Engineer: A lysine on one of the target's strands sits among a tryptophan and two aspartates from our nanobody. The target is a DUF3592 domain-containing protein from Chitinophaga.

Target sequence: MNNQTANILHRINRSLPYLFFGALICMGIGYWIMQYRLKQHYVLTVGTVLEYNINSRGPGGTVKYAYKVKGKLYYSSNPYPEIHRSGKDSIVGKQFPVAYDTADVDNSRILITTKRFKEFSIPFPDSLLWIEDYETDW

Starting binder: QVQLQESGGGLVQAGGSLRLSCAVSGITVSSNNMYWYRQAPGKQRELVAIIWTDGDAPYADSAKGRFTISRDNTKNTVYLQMDNLKPEDTAVYYCNALIGGTNYWGQGTQVTVSS

Backbone model:
Amino acid sequence: MNNQTANILHRINRSLPYLFFGALICMGIGYWIMQYRLKQHYVLTVGTVLEYNINSRGPGGTVKYAYKVKGKLYYSSNPYPEIHRSGKDSIVGKQFPVAYDTADVDNSRILITTKRFKEFSIPFPDSLLWIEDYETDW
Amino acid sequence: QVQLQESGGGLVQAGGSLRLSCAVSGITVSSNNMYWYRQAPGKQRELVAIIWTDGDAPYADSAKGRFTISRDNTKNTVYLQMDNLKPEDTAVYYCNALIGGTNYWGQGTQVTVSS
């Protein structure tokens, strides 16, 4: 391996952190755009929680759920750091509102906690007040 | 007096199939969402499949493509067809109904999948 090849590899290695940082920013912007669109143009349906996968590192977990739009079944997942792990057995199998983007039905959010209803400016239902026992300040 | 009674469990080799049955009384299976859960030794109980009142059925990731939930409204019975079984499917399988915030459980049926 000659000195030109070693110098090229060194330059590539020094730029790698900036490339990873740039990619993370682009993915974050894309995620925020999808959330913004969903909050502007959503329709509500009913979803059922299938799983609550507790994070091995960090608070809460990930909710996996199913919902229907025009007779077709969809699956999605959302992170839920604010649902304490003790709430897992209480939410699995139960139904909650799902907001979906009519232009992109796979872009959806299940609404379980007071925080998430507030993000959509939807009043928290009295029938879900028991969720507060499991909701943390995250 | 809701009662759920599972049957059809047993020992099967990996790659094999079993059909579980849940005989239901006190409610009608066509009017209530019906559930299959499972619990492996030392693990928390997990949802496997749901059949909704309209007949559509979502599945947990571990069951998709291998398990099929169904019902027979004339026999008031729910089924779980399990195909391509794996050792990690070894568990006690429970039929469940959630009615008015109350969970009703059967006694469970043991499924053991040998390698």

Analyst: That is target Lys68. Every structure and change in binding here is a computed prediction, not a measurement.

Engineer: In the binder, is swapping asparagine 33 to arginine and leucine 98 to aspartate deleterious?

Analyst: No, it is predicted to be advantageous, and both swaps carry forward. Asn33 in CDR1 only grazes target Gln95, whereas arginine lies against it and forms a hydrogen bond. In CDR3, Leu98's packing against target Lys94 becomes a salt bridge. Both new side chains seem to suit these polar partners, though neither can be credited alone.

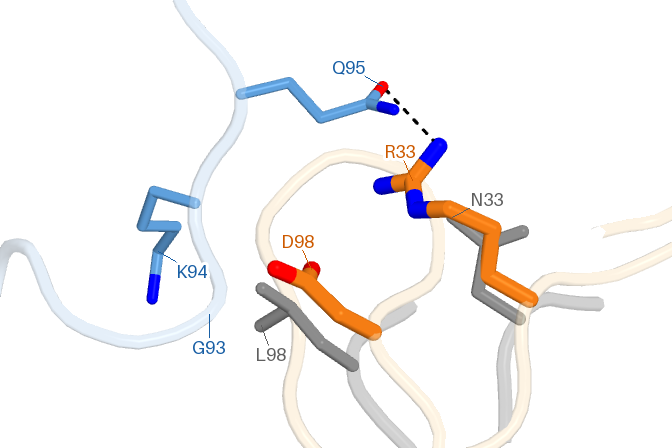
Leucine 98 to aspartate and asparagine 33 to arginine, with old side chains gray, new ones orange, and target Gly93, Lys94 and Gln95 blue. The close-ups each come from a single predicted structure, whose polar contacts are dashed; the text follows the consensus of the predictions, so the two can differ.

Engineer: Rate proline 58 to leucine: helps, hurts, or neutral?

Analyst: It hurts badly in the prediction. This CDR2 proline nestles against target Leu50, Ala66, Leu73 and Tyr75, and with leucine no reliable pose emerges. Leucine is hydrophobic too, so the ring's compact shape or backbone constraint probably matters.

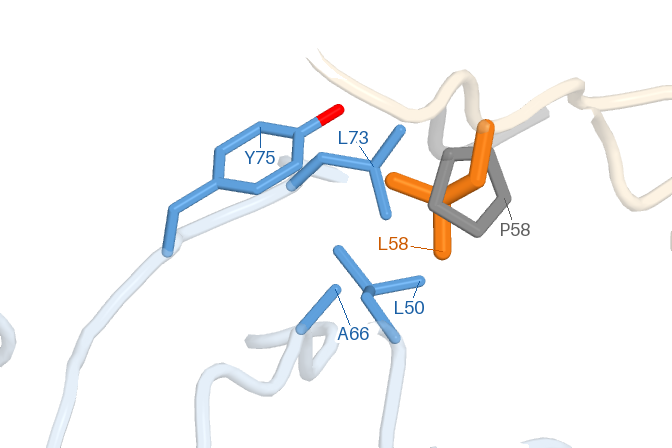
Proline 58 to leucine beside target Leu50, Ala66, Leu73 and Tyr75.

Engineer: What is the expected outcome of tyrosine 35 to aspartate with alanine 57 to leucine?

Analyst: Probably greatly diminished binding. Tyr35 in CDR1 rests on target Gly93 and hydrogen-bonds to its backbone, while Ala57 in CDR2 skims target Leu73 and Tyr75. The variant cannot be placed confidently, so the new charge and the added bulk at 57 are both suspects.

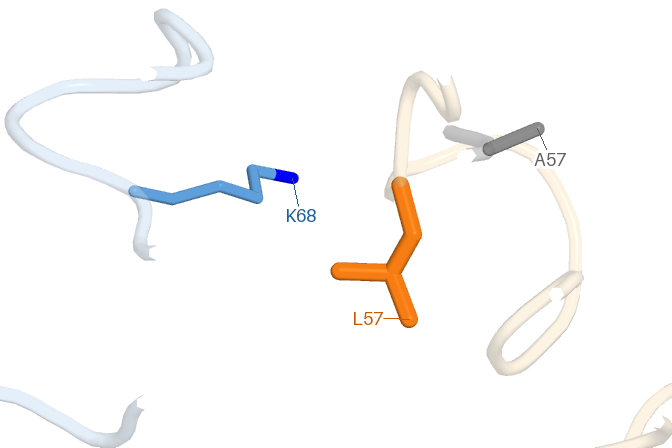
Alanine 57 to leucine near target Lys68, overlaid on the earlier pose.

Engineer: Give me a call on aspartate 56 to proline with asparagine 103 to glutamine: keep, cut, or indifferent?

Analyst: Cut; predicted binding worsens sharply. Asp56 in CDR2 forms a salt bridge with target Lys68, while Asn103 in CDR3 hardly reaches target Lys94. No convincing complex remains. Proline removes a charge and restricts the loop, a plausible cause that this pair cannot isolate.

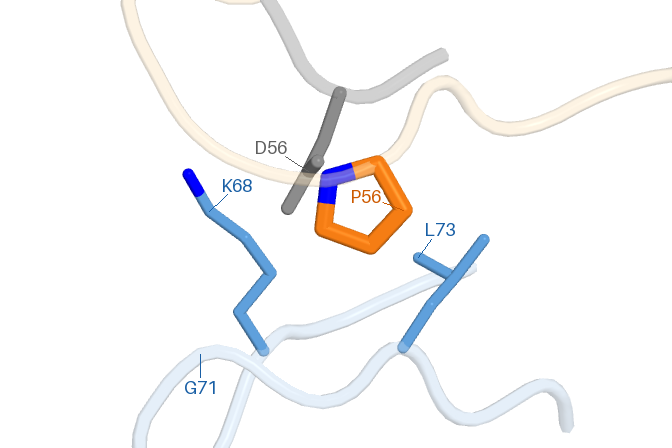
Aspartate 56 to proline with target Lys68, Gly71 and Leu73.

Engineer: Would it bind better or worse after tyrosine 35 to glycine and aspartate 54 to serine?

Analyst: Far worse, the prediction suggests. The swaps remove the ring on target Gly93 and CDR2's other salt bridge to target Lys68. The docking becomes uncertain, and either loss could be responsible.

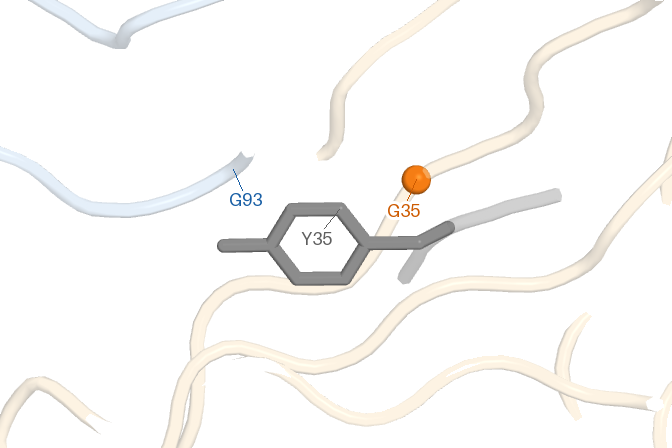
Tyrosine 35 to glycine beside target Gly93.

Engineer: Is alanine 57 to methionine with proline 58 to isoleucine deleterious?

Analyst: Yes, it is predicted to be severely deleterious. Alanine's glancing contacts and proline's close packing give way to an unresolved pose. Branched isoleucine may fit the target's hydrophobic patch poorly, though methionine could contribute.

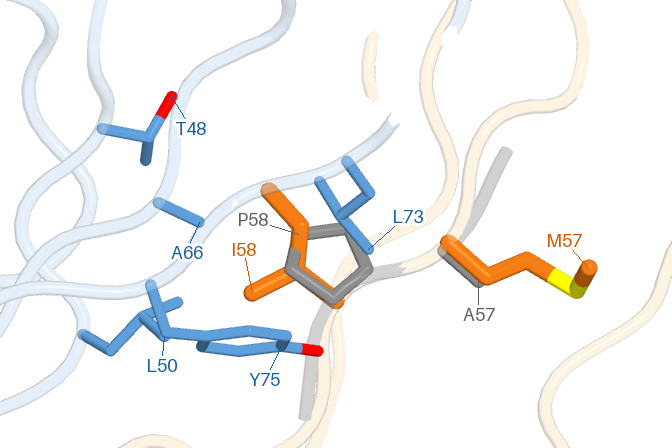
Proline 58 to isoleucine and alanine 57 to methionine, overlaid on the earlier pose, with target Thr48, Leu50, Ala66, Leu73 and Tyr75.

Engineer: How do you rate alanine 57 to glycine?

Analyst: It helps predicted binding and gives the best design so far. Glycine still brushes target Leu73 but no longer Tyr75, and binder Ala60 stops packing against target Glu51. These contacts don't explain the gain; extra backbone freedom beside Pro58 might.

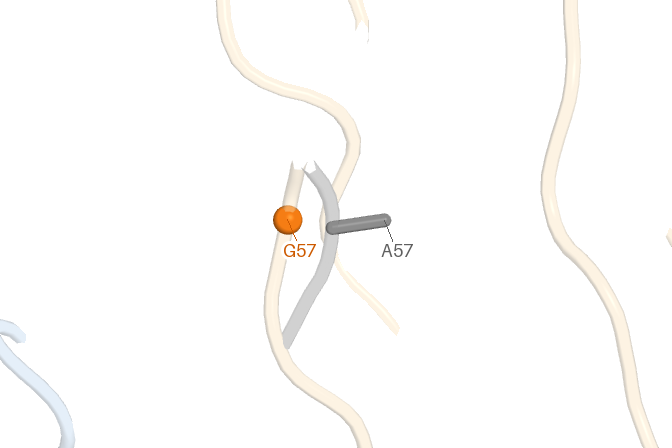
Alanine 57 to glycine, with no target residue close enough to draw.

Engineer: What should I expect from arginine 33 to tyrosine with aspartate 56 to serine?

Analyst: Probably diminished binding. Tyrosine stays against target Gln95 but lacks arginine's hydrogen bond, and serine offers target Lys68 a hydrogen bond in place of a salt bridge. Either change could weaken the polar attachment.

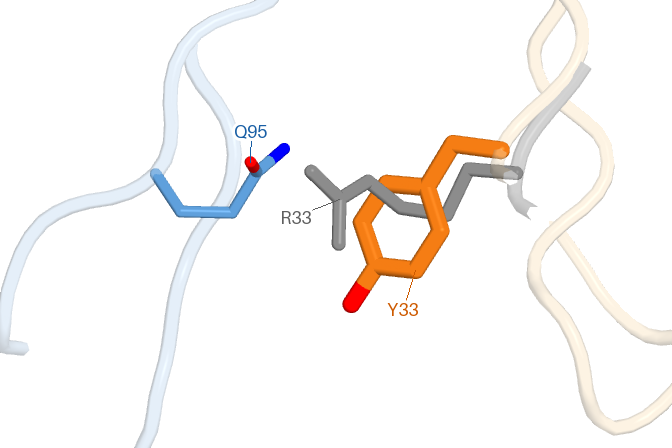
Arginine 33 to tyrosine beside target Gln95.

Engineer: With Gly57 in place, keep or cut proline 58 to leucine?

Analyst: Cut; computed binding is much worse. Proline's seat on the hydrophobic patch is replaced by no dependable arrangement, so a flexible neighbor apparently doesn't make leucine acceptable.

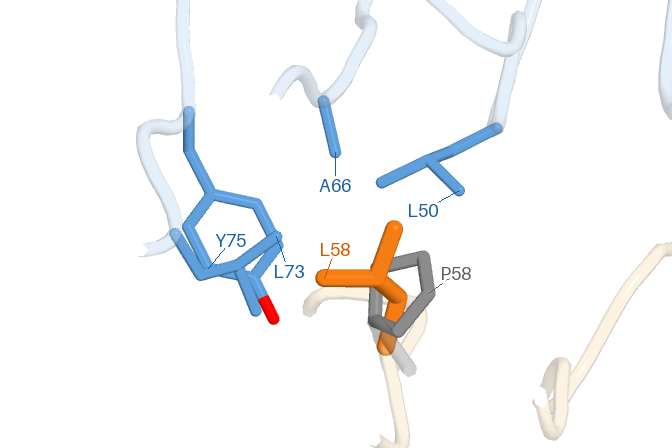
Proline 58 to leucine, overlaid on the earlier pose, with target Leu50, Ala66, Leu73 and Tyr75.

Engineer: Better or worse after tyrosine 35 to isoleucine and isoleucine 50 to leucine?

Analyst: Better, as modelled, and both join the best design so far. Ile35 loses tyrosine's hydrogen bond and only grazes target Gly93, while binder Leu50 in CDR2 keeps the contact with target Thr48. Elsewhere, binder Arg33 now hydrogen-bonds to the target backbone at Gly93, and framework Tyr37 does so at Val92. Binder Trp52 also gains packing against target Ala66. Removing the bulky ring may let neighbors reach that backbone, but this round doesn't separate the swaps.

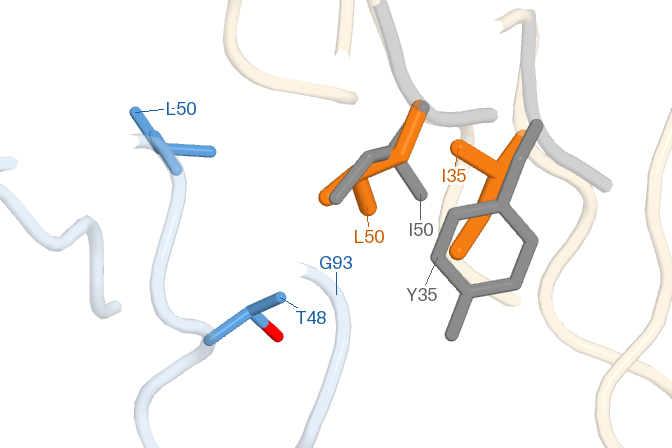
Isoleucine 50 to leucine and tyrosine 35 to isoleucine, with target Thr48, Leu50 and Gly93.

Engineer: Is proline 58 to leucine deleterious when paired with isoleucine 99 to leucine?

Analyst: Yes, strongly so in the prediction. Ile99 in CDR3 has no consistent target contact, while Pro58 covers the hydrophobic patch. The pose is again uncertain, and losing proline is probably enough to explain that.

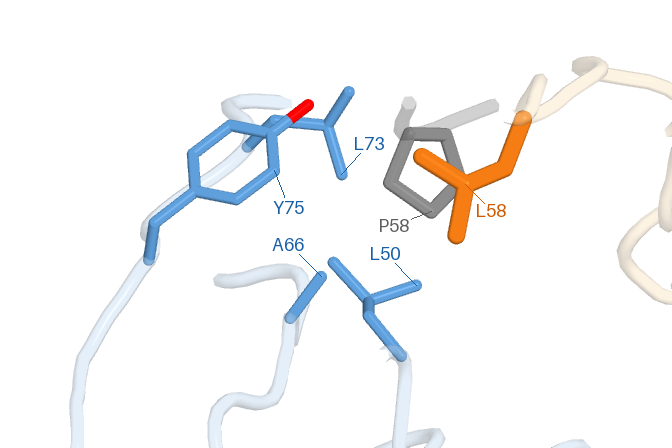
Proline 58 to leucine among target Leu50, Ala66, Leu73 and Tyr75.

Engineer: Rate tyrosine 59 to valine with aspartate 98 to lysine.

Analyst: It hurts predicted binding greatly. Beforehand, Tyr59 in CDR2 bonds through its backbone to target Tyr75, and Asp98 pairs with target Lys94. The variant docks differently, with Lys98 forming a salt bridge to target Glu132 and Val59 skimming target Trp138. Repulsion from Lys94 may disfavor the original pose, although valine could also matter.

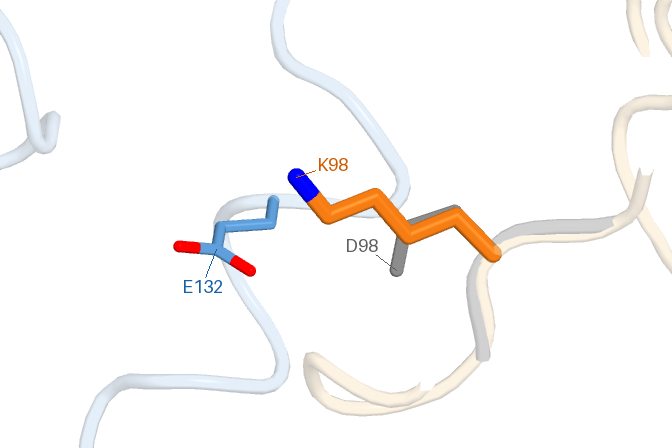
Aspartate 98 to lysine beside target Glu132, with the old binder overlaid on the new pose.

Engineer: What is the expected outcome of arginine 33 to histidine with aspartate 54 to glutamate?

Analyst: Probably weaker binding. Histidine still meets target Gln95 but loses the bond to Gly93. Glutamate keeps the charge yet loses the salt bridge to target Lys68, suggesting that length matters. Binder Asp61 also loses its backbone bond to target Glu51. New packing by binder Ile35 and Gln44, against target Gly93 and Lys88 respectively, apparently doesn't compensate.

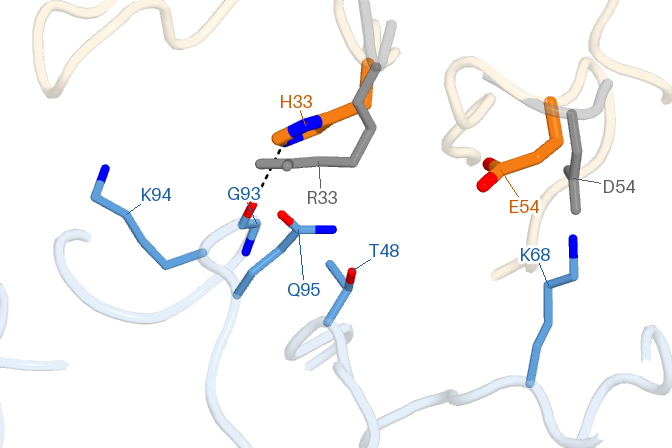
Arginine 33 to histidine and aspartate 54 to glutamate, with target Thr48, Lys68, Gly93, Lys94 and Gln95.

Engineer: Your call on arginine 33 to asparagine with tryptophan 52 to leucine?

Analyst: Cut; modelled binding falls steeply. Trp52 in CDR2 hydrogen-bonds to target Thr48 and spreads across Ala66, Tyr67, Lys68 and Leu73, whereas leucine retains only Lys68. Asparagine bonds to target Gln95 but misses Gly93. Losing the broad indole ring seems costly, though its share is unknown.

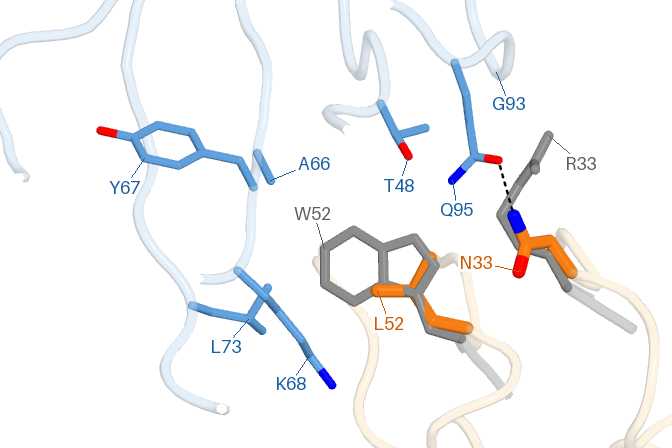
Tryptophan 52 to leucine and arginine 33 to asparagine, with target Thr48, Ala66, Tyr67, Lys68, Leu73, Gly93 and Gln95.

Engineer: Would the best design so far bind better or worse with just proline 58 to leucine?

Analyst: Much worse, by the prediction. Proline contacts the same four target residues, and leucine again yields no trustworthy pose. The swaps at 35 and 50 don't appear to relax that preference.

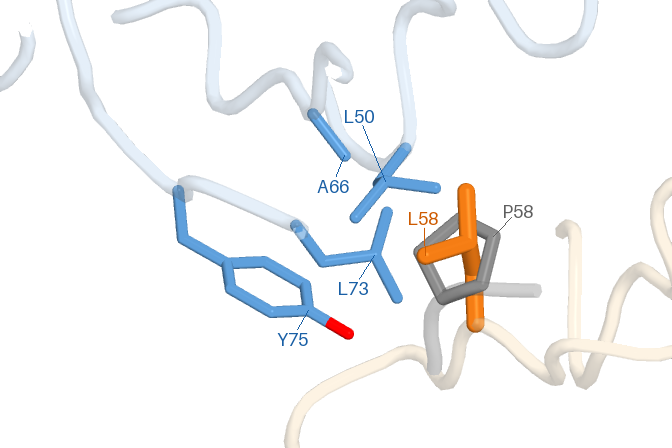
Proline 58 to leucine near target Leu50, Ala66, Leu73 and Tyr75.

Engineer: Is tyrosine 59 to alanine deleterious?

Analyst: Yes, it is expected to be. The backbone hydrogen bond to target Tyr75 survives, but binder Pro58 loses contact with target Leu50. The tyrosine side chain may help position its neighbor.

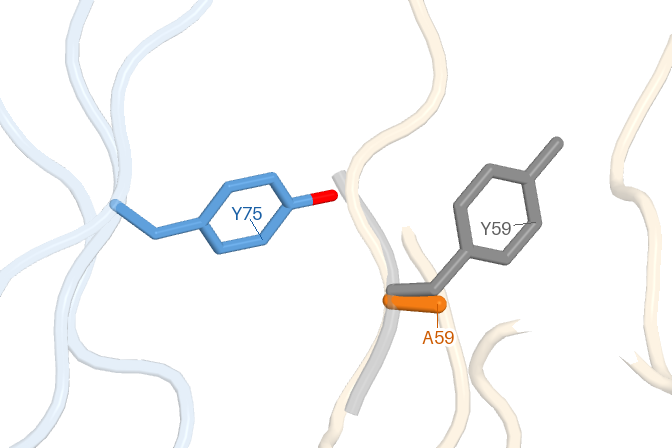
Tyrosine 59 to alanine beside target Tyr75.

Engineer: Which design comes out best overall?

Analyst: The one carrying Arg33, Ile35, Leu50, Gly57 and Asp98. It is predicted to bind far better than the start, with moderate confidence in its interface.

Final binder: QVQLQESGGGLVQAGGSLRLSCAVSGITVSSNRMIWYRQAPGKQRELVALIWTDGDGPYADSAKGRFTISRDNTKNTVYLQMDNLKPEDTAVYYCNADIGGTNYWGQGTQVTVSS

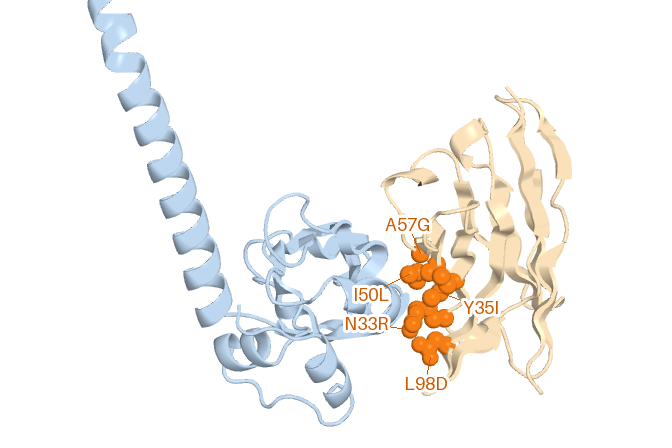
The final complex, with the target pale blue, the binder pale orange and side chains that differ from the start as orange spheres.

Engineer: So what does this target want from a binder?

Analyst: The predictions favor compact Pro58 on the hydrophobic patch and broad, aromatic Trp52 nearby, with flexible Gly57 and Tyr59 flanking the proline. They favor short acidic side chains facing the target's lysines: Asp54 and Asp56 at Lys68, and Asp98 at Lys94. A long hydrogen-bond donor, Arg33, joins Tyr37 in reaching the target backbone when the binder carries aliphatic Ile35 and Leu50. The binder's framework adds contacts through Gln44, Leu47, Asp61 and Lys64, which remain untested.

The clearest thing to avoid is replacing Pro58 with a larger aliphatic residue, followed by trimming Tyr59. Paired swaps also argue, less directly, against shrinking Trp52, replacing Arg33, altering those three aspartates, enlarging position 57, or putting aspartate or glycine at 35.